# Reshaping a nanobody against methionyl-tRNA formyltransferase

The target was methionyl-tRNA formyltransferase from Alphaproteobacteria, possibly just one domain of it, and the binder was a 117-residue nanobody. The structures and verdicts here came from prediction, and no affinity was measured.

Target: MTGKYWLTALIPAPGAWCEADLGQGPVRLKVLFSELTDHATIAVPGAAIDDRLSIACGDGRVVRLLRLQKPGGKPLSAQDFLAGTPLPEGTQLS

Starting nanobody, numbered sequentially rather than by an antibody scheme: QVQLQESGGGLVQPGGSLRLSCAASGSSISLYSVGWYRQAPGKQRELVAAIFSSGAPNYADSVKGRFTISRDNAKNTVYLQMNSLKPEDTAVYYCTALDTTTGVQYWGQGTQVTVSS

Predicted complex (target, then binder):
């Protein structure tokens, strides 16, 4: 499993895993639902562009993560995930 | 509508430093997400560094620890400090600004950086 899809502007396949660098070691998370937005950004692919799980992809497109799961946890909405695991603007996903 | 003018490029030896400037006119740079792209001959343009409107920076892996992007809103200018330069950093460097509300992206004309012994 790789989290490198951010480099190619592809929406992550449902159930793909990635890692977030939160400064205290990587946090693994499974992306269950996401959507490509009509927003544009200038950011390195994989960077969170806000604190609401909007992630930069290649070619300046933005994917919003809508439903996520940590290892051993239950599926959570983006809002519920962030309440327990804040993911600030600038966090790198890989 | 914003206009962007890069400066600070030049010829430098490996290990050297340069500071690029991106001066904005016609609008406040604080209204935009700003980044630096580079393009070497025969290669695709790549994002090197960007600074969010919040002030948070992000960097390509190839330049982390060597390059620093910063913004001075009072001078309406974004900078790219480039240290420990390598021959593979040779490229034309472009400043770009994105109006995230309209999706319109603006580009400077570019400044050449050449790293050669």
């Amino acid at each position: 499993m790789t989290g490198k899809y951010w480099l190619t502007a592809l929406i992550p396949a449902p159930g793909a895993w990635c890692e977030a660098d939160l400064g205290q070691g990587p946090v693994r998370l499974k992306v269950l639902f996401s959507e490509l937005t009509d927003h544009a950004t200038i950011a390195v692919p994989g960077a969170a562009i806000d604190d609401r799980l909007s992630i930069a992809c290649g070619d300046g497109r933005v994917v919003r993560l809508l439903r996520l799961q940590k290892p051993g946890g239950k599926p959570l909405s983006a809002q519920d995930f962030l309440a327990g695991t804040p993911l600030p603007e600038g966090t790198q996903l890989s | 509508q914003v206009q962007l003018q890069e400066s600070g490029g030049g010829l430098v030896q490996p290990g050297g430093s340069l500071r690029l400037s991106c001066a904005a006119s016609g609008s406040s740079i604080s209204l935009y997400s700003v980044g630096w792209y580079r393009q070497a001959p025969g290669k695709q343009r790549e994002l090197v560094a960007a600074i969010f409107s919040s002030g948070a920076p992000n960097y390509a892996d190839s330049v982390k620890g060597r390059f620093t992007i910063s913004r001075d809103n009072a001078k309406n200018t974004v900078y790219l400090q480039m240290n420990s330069l390598k021959p593979e950093d040779t490229a034309v460097y472009y400043c770009t600004a994105l109006d995230t509300t309209t999706g319109v992206q603006y580009w400077g004309q570019g400044t050449q950086v050449t790293v050669s012994s």

The starting design sat over the target's largely nonpolar A40–V44 loop. Binder residues L47 (framework), A50 (CDR2), and T96, L98 and Q105 (CDR3) surrounded the target's I42. In CDR2, F52 lay against the target's A43, I49 and E89, while S54 hydrogen-bonded to E89 and N58 to the backbone of V44.

Every swap below was made in the nanobody, and each trial was compared with the current lead, the best design up to that point.

## 1. S54D

S54D was inferior by the score to the starting design. Serine had hydrogen-bonded to the target's E89, and with aspartate the complex could not be modelled reliably. Replacing a hydrogen-bond donor with a negative charge beside a glutamate probably introduced repulsion.

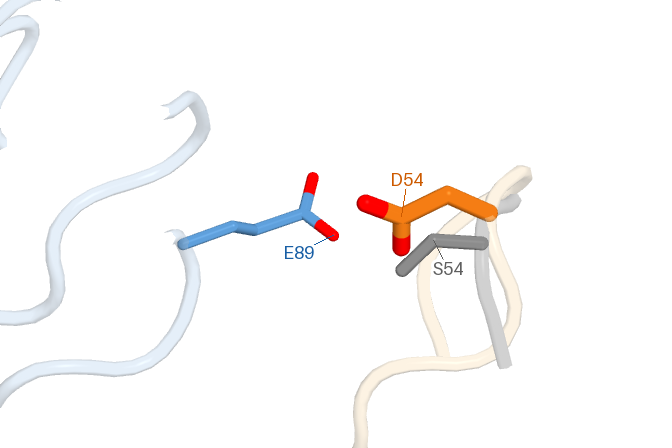
S54D overlaid on the earlier pose beside E89, with the old side chain gray, the new one orange and the target blue. Each close-up shows one of several predicted models, with close polar atoms joined by dashes; the text goes by what most predictions agree on, which may be fewer bonds.

## 2. L98V

The CDR3 swap L98V proved inferior by the score. Leucine had spanned the target's A40, T41 and I42, whereas the valine variant had no dependable placement. Valine is shorter and branches nearer the backbone, which may have suited this loop less well.

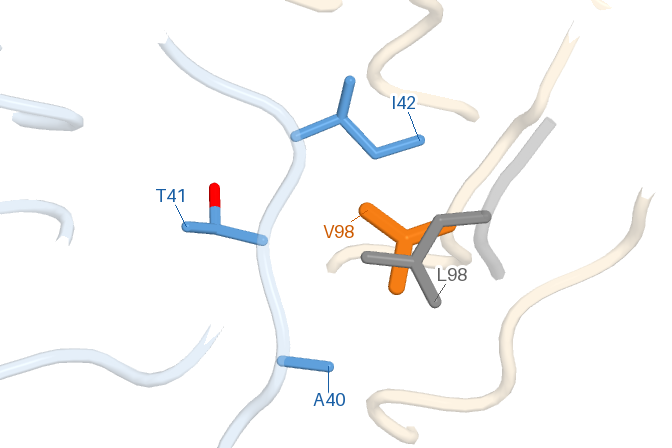
L98V with the target's A40, T41 and I42.

## 3. V34L/N58R/Y59I

Together, V34L/N58R/Y59I gave a design inferior by the score. V34 in CDR1 had only grazed the target's I42, and Y59 in CDR2 its V44, but N58 had rested against A43 and V44 and supplied a backbone hydrogen bond. The new binding mode was uncertain, and no single swap could be blamed.

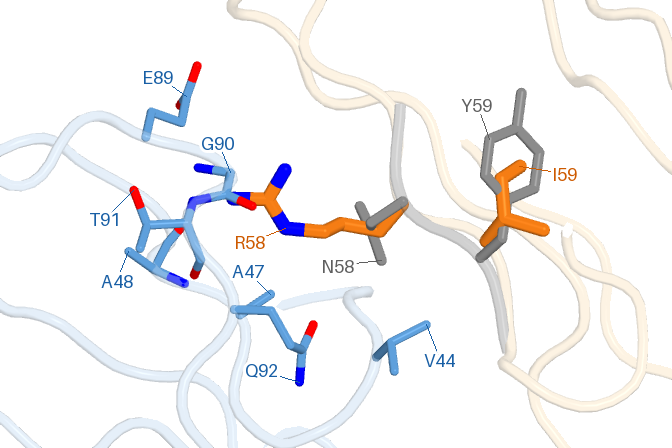
N58R and Y59I overlaid on the earlier pose near the target's V44, A47, A48 and E89–Q92.

## 4. V34R/A50T/L98H

V34R/A50T/L98H was inferior by the score and left the starting design as the current lead. All three original residues had touched the target's I42, V34 only faintly. No convincing complex emerged, perhaps because larger or more polar groups now surrounded a hydrophobic side chain.

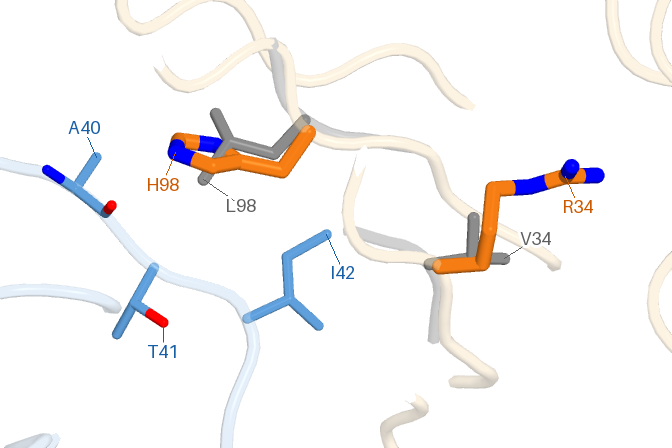
L98H and V34R overlaid on the earlier pose beside the target's A40–I42.

## 5. L31N

With L31N in CDR1, the design was superior by the score and became the current lead. Neither leucine nor asparagine touched the target consistently, so direct contacts did not explain the gain.

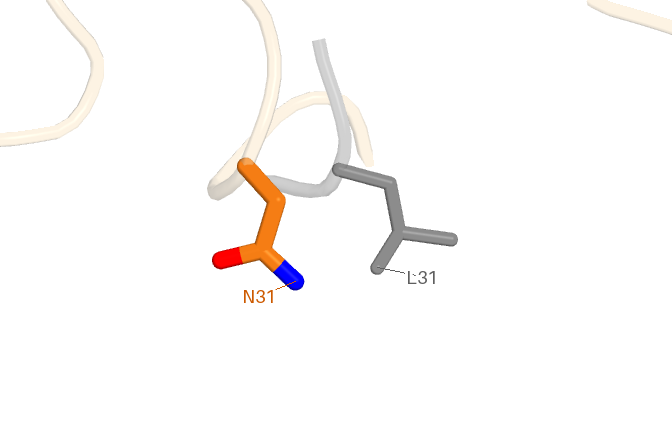
L31N, with no target residue near enough to draw.

## 6. N58A

N58A was far inferior by the score. In the current lead, asparagine lay against the target's A43, V44 and now A47, keeping its hydrogen bond to V44's backbone. Alanine lacks both the reach and the amide, which plausibly explains why the variant could not be placed with confidence.

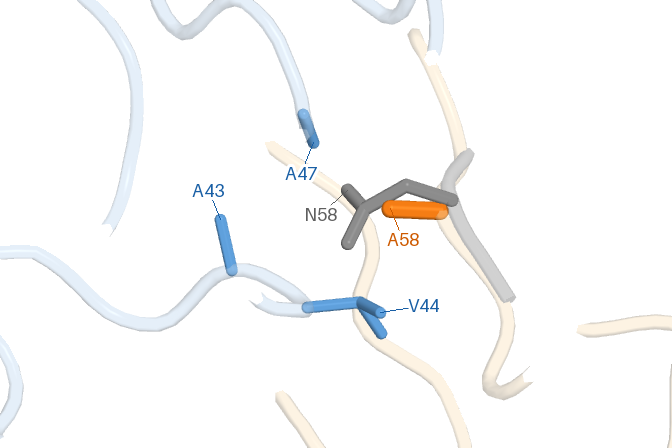
N58A overlaid on the earlier pose near the target's A43, V44 and A47.

## 7. L98I

L98I came out inferior by the score. Isoleucine still met the target's A40, T41 and I42, so no lost contact accounted for the drop. Like valine, it branches at the beta carbon, suggesting that leucine's shape mattered as well as its hydrophobicity.

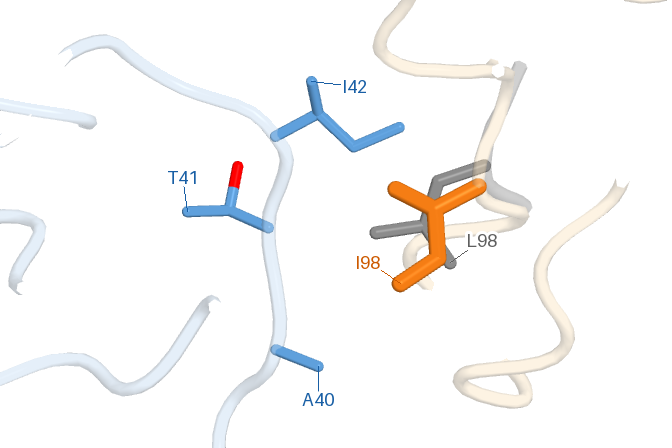
L98I against the target's A40–I42.

## 8. F52H

F52H made the design far inferior by the score. Phenylalanine had covered the target's A43, I49 and E89, and with histidine the predicted arrangement became unreliable. A smaller, more polar ring was probably a poor match for the alanine and isoleucine there.

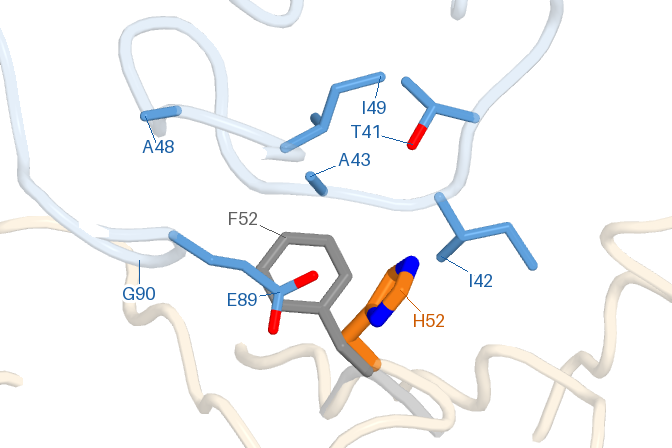
F52H overlaid on the earlier pose among the target's T41–A43, A48, I49, E89 and G90.

## 9. T96S

T96S was superior by the score and joined L31N in the current lead. Threonine had pressed against the target's I42, which serine only brushed, but the binder's framework residue Y37 now made contact with it. Removing one methyl group may have let I42 settle against the aromatic ring.

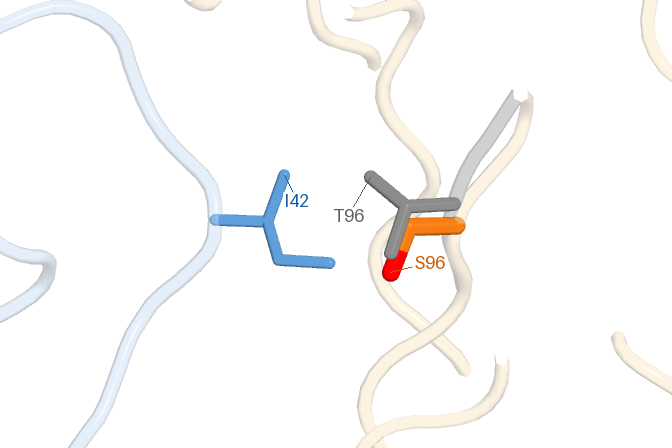
T96S beside the target's I42.

## 10. S96I

By the score, S96I was inferior. Isoleucine restored close contact between this position and the target's I42, but the binder's Y37 and Q105 both lost theirs. Bulk here seemed to hold I42 away from its other partners, so a firmer contact at one position came at a wider cost.

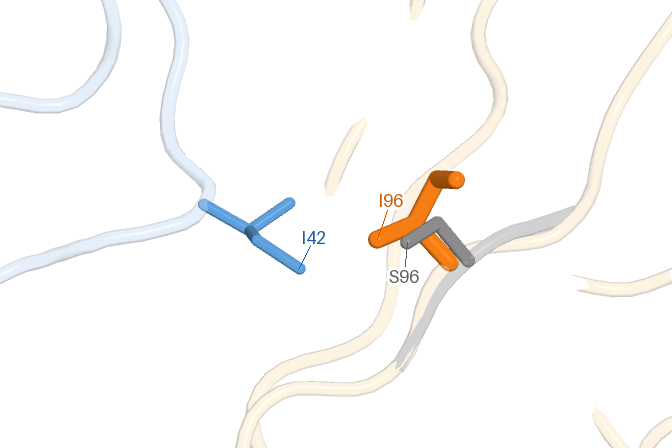
S96I beside the target's I42.

## 11. F52L/Y59L/S96A

The combination F52L/Y59L/S96A was far inferior by the score. It removed the ring lying over the target's A43, I49 and E89 and altered light contacts with V44 and I42, leaving no trustworthy model. Losing F52 was a plausible cause, given trial 8, but was not isolated here.

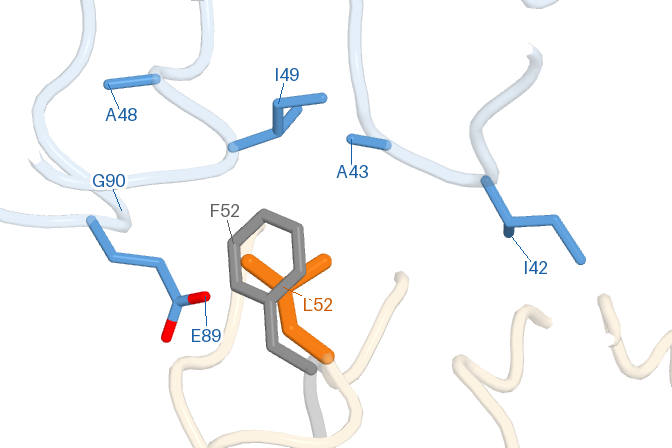
F52L overlaid on the earlier pose near the target's I42, A43, A48, I49, E89 and G90.

## 12. S33G

S33G, in CDR1, proved far inferior by the score. The variant's position on the target was unresolved, although serine had only skimmed the target's I42. So light a contact hardly explained the drop, and glycine may instead have loosened the binder's backbone.

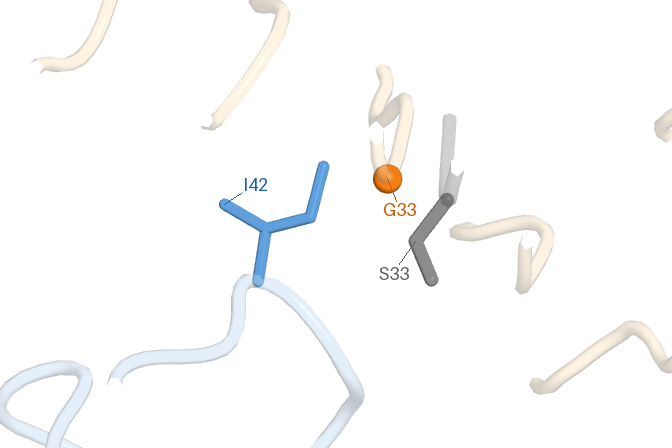
S33G near the target's I42.

## 13. A56T/Y59F/V104T

A56T/Y59F/V104T was superior by the score, and all three swaps entered the current lead. In CDR2, T56 grazed the target's E89 and G90, where alanine had reached only E89, and F59 brushed V44 as tyrosine had. Position 104 in CDR3 made no lasting contact either way. These small differences neither explained the gain nor singled out a swap.

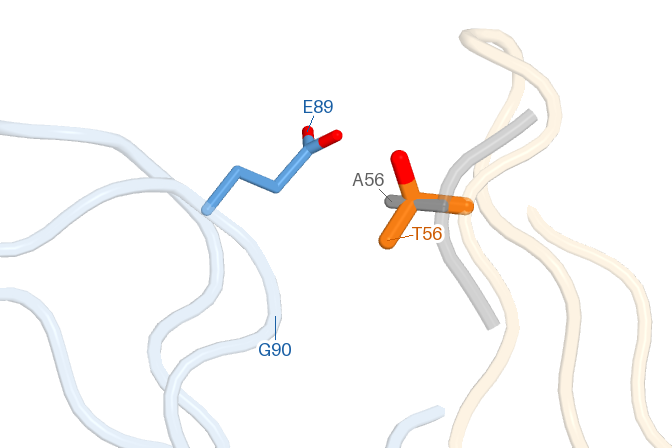
A56T beside the target's E89 and G90.

## 14. N58P/A97L/T100S

N58P/A97L/T100S yielded a design far inferior by the score, with no reliable binding mode. Proline could not supply N58's hydrogen bond to the target's V44 and may have strained CDR2. The CDR3 swaps could also have contributed, though A97 had only skimmed the target's I42 and T100 had no regular partner.

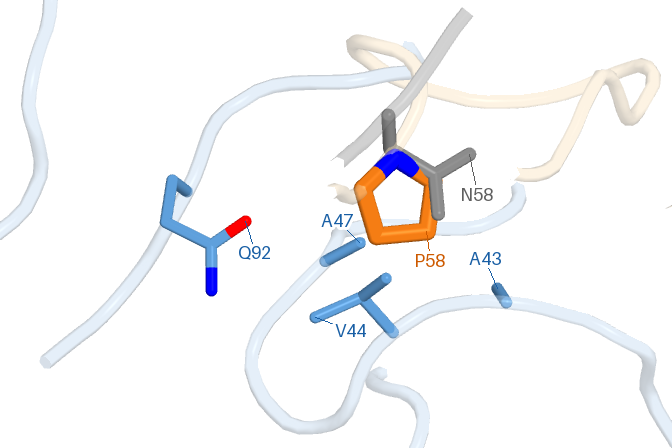
N58P overlaid on the earlier pose near the target's A43, V44, A47 and Q92.

## 15. S54H/T56R/N58M

Three CDR2 swaps, S54H/T56R/N58M, were together far inferior by the score. They replaced the residues hydrogen-bonded to the target's E89 and V44 and put a long, charged side chain near E89 and G90. The complex became uncertain, possibly because both polar anchors were disturbed at once.

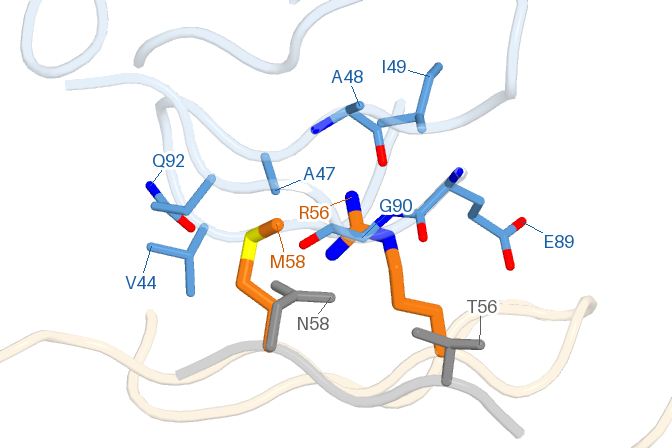
N58M and T56R overlaid on the earlier pose near the target's V44, A47–I49, E89, G90 and Q92.

## 16. N58Y

N58Y was far inferior by the score. The nanobody moved, and tyrosine met the target's A40 instead of A43, V44 and A47, giving up the V44 hydrogen bond. The binder's L47 slid from A43 and V44 to A40 and T41, and its A50 left I42. A new hydrogen bond from the binder's Y37 to I42's backbone did not compensate. With alanine and tyrosine both unfavorable, asparagine's compact amide appeared to hold the binder in register.

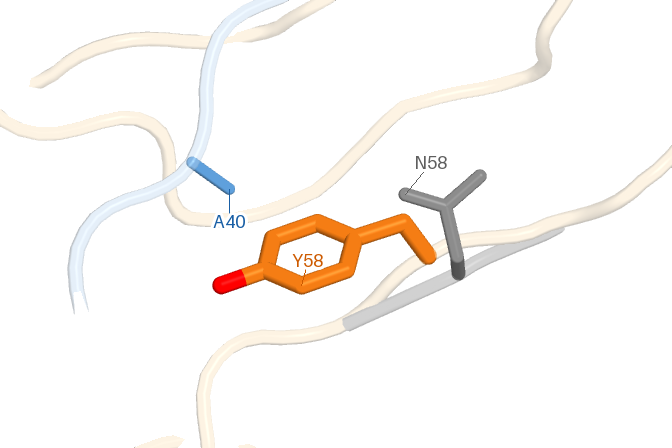
N58Y near the target's A40, with the old binder overlaid on the new pose.

## 17. S33F/G35Y/T56R

By the score, S33F/G35Y/T56R was far inferior. Two small CDR1 residues at the edge of the target's I42 became aromatic, and arginine replaced the threonine near E89 and G90. Crowding around I42 might explain the lack of a credible complex, but the swaps could not be separated.

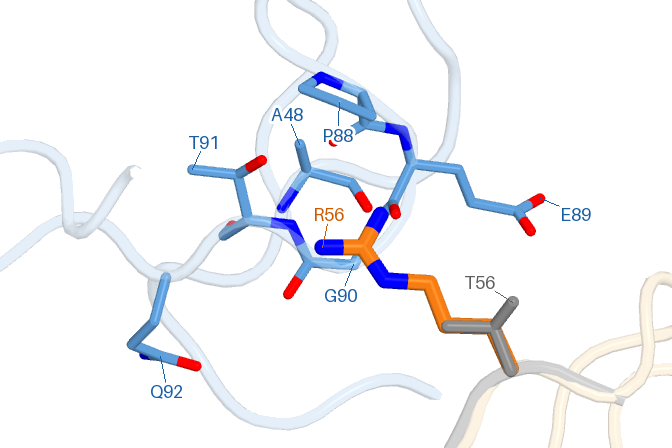
T56R overlaid on the earlier pose near the target's A48 and P88–Q92.

## 18. N58P/F59A/S96G

N58P/F59A/S96G turned out far inferior by the score. It removed N58's hydrogen-bonding amide and the side chains that had brushed the target's V44 and I42, and the placement was again doubtful. This agreed with the other results at position 58 without isolating the cause.

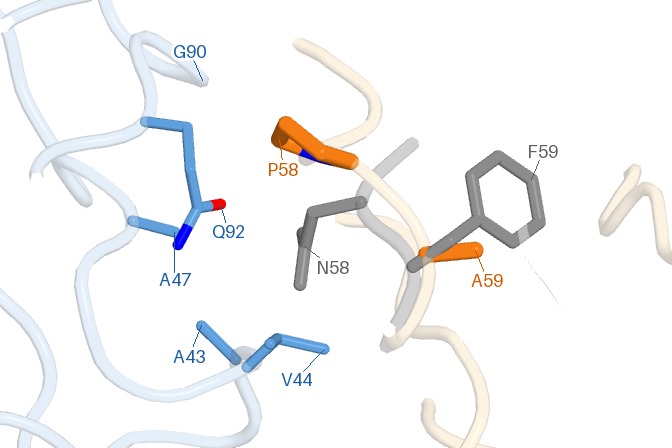
N58P and F59A overlaid on the earlier pose near the target's A43, V44, A47, G90 and Q92.

## The resulting design

The best design came from trial 13 and carried L31N/A56T/Y59F/T96S/V104T. It was far superior by the score to the start, although its predicted interface was only moderately confident.

Final nanobody: QVQLQESGGGLVQPGGSLRLSCAASGSSISNYSVGWYRQAPGKQRELVAAIFSSGTPNFADSVKGRFTISRDNAKNTVYLQMNSLKPEDTAVYYCSALDTTTGTQYWGQGTQVTVSS

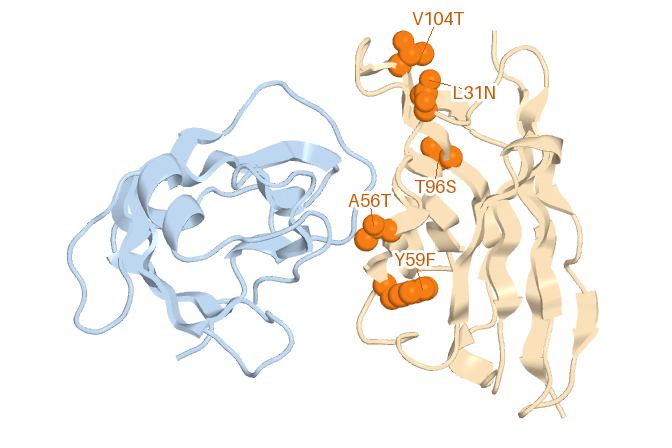
The whole final complex, with the target pale blue, the binder pale orange and the changed side chains as orange spheres.

## What this target wants

The predictions favored a close-fitting, mostly nonpolar cradle for the target's I42, built from the binder's Y37, L47, A50, L98 and Q105. Leucine was preferred at 98 over valine or isoleucine. At 96, serine did better than threonine or isoleucine, apparently by leaving room for its neighbors.

In CDR2, the predictions favored phenylalanine at 52 over the target's A43, I49 and E89, serine at 54 to hydrogen-bond to E89, and asparagine at 58 to meet V44's backbone. Every variant that replaced N58 was inferior by the score.

Changes the predictions advised against included a negative charge at 54, histidine at 52, bulk at 96 and glycine at 33. The gains instead came from trimming one side chain beside I42 and from swaps at or beyond the rim of the interface, with the main contacts left intact.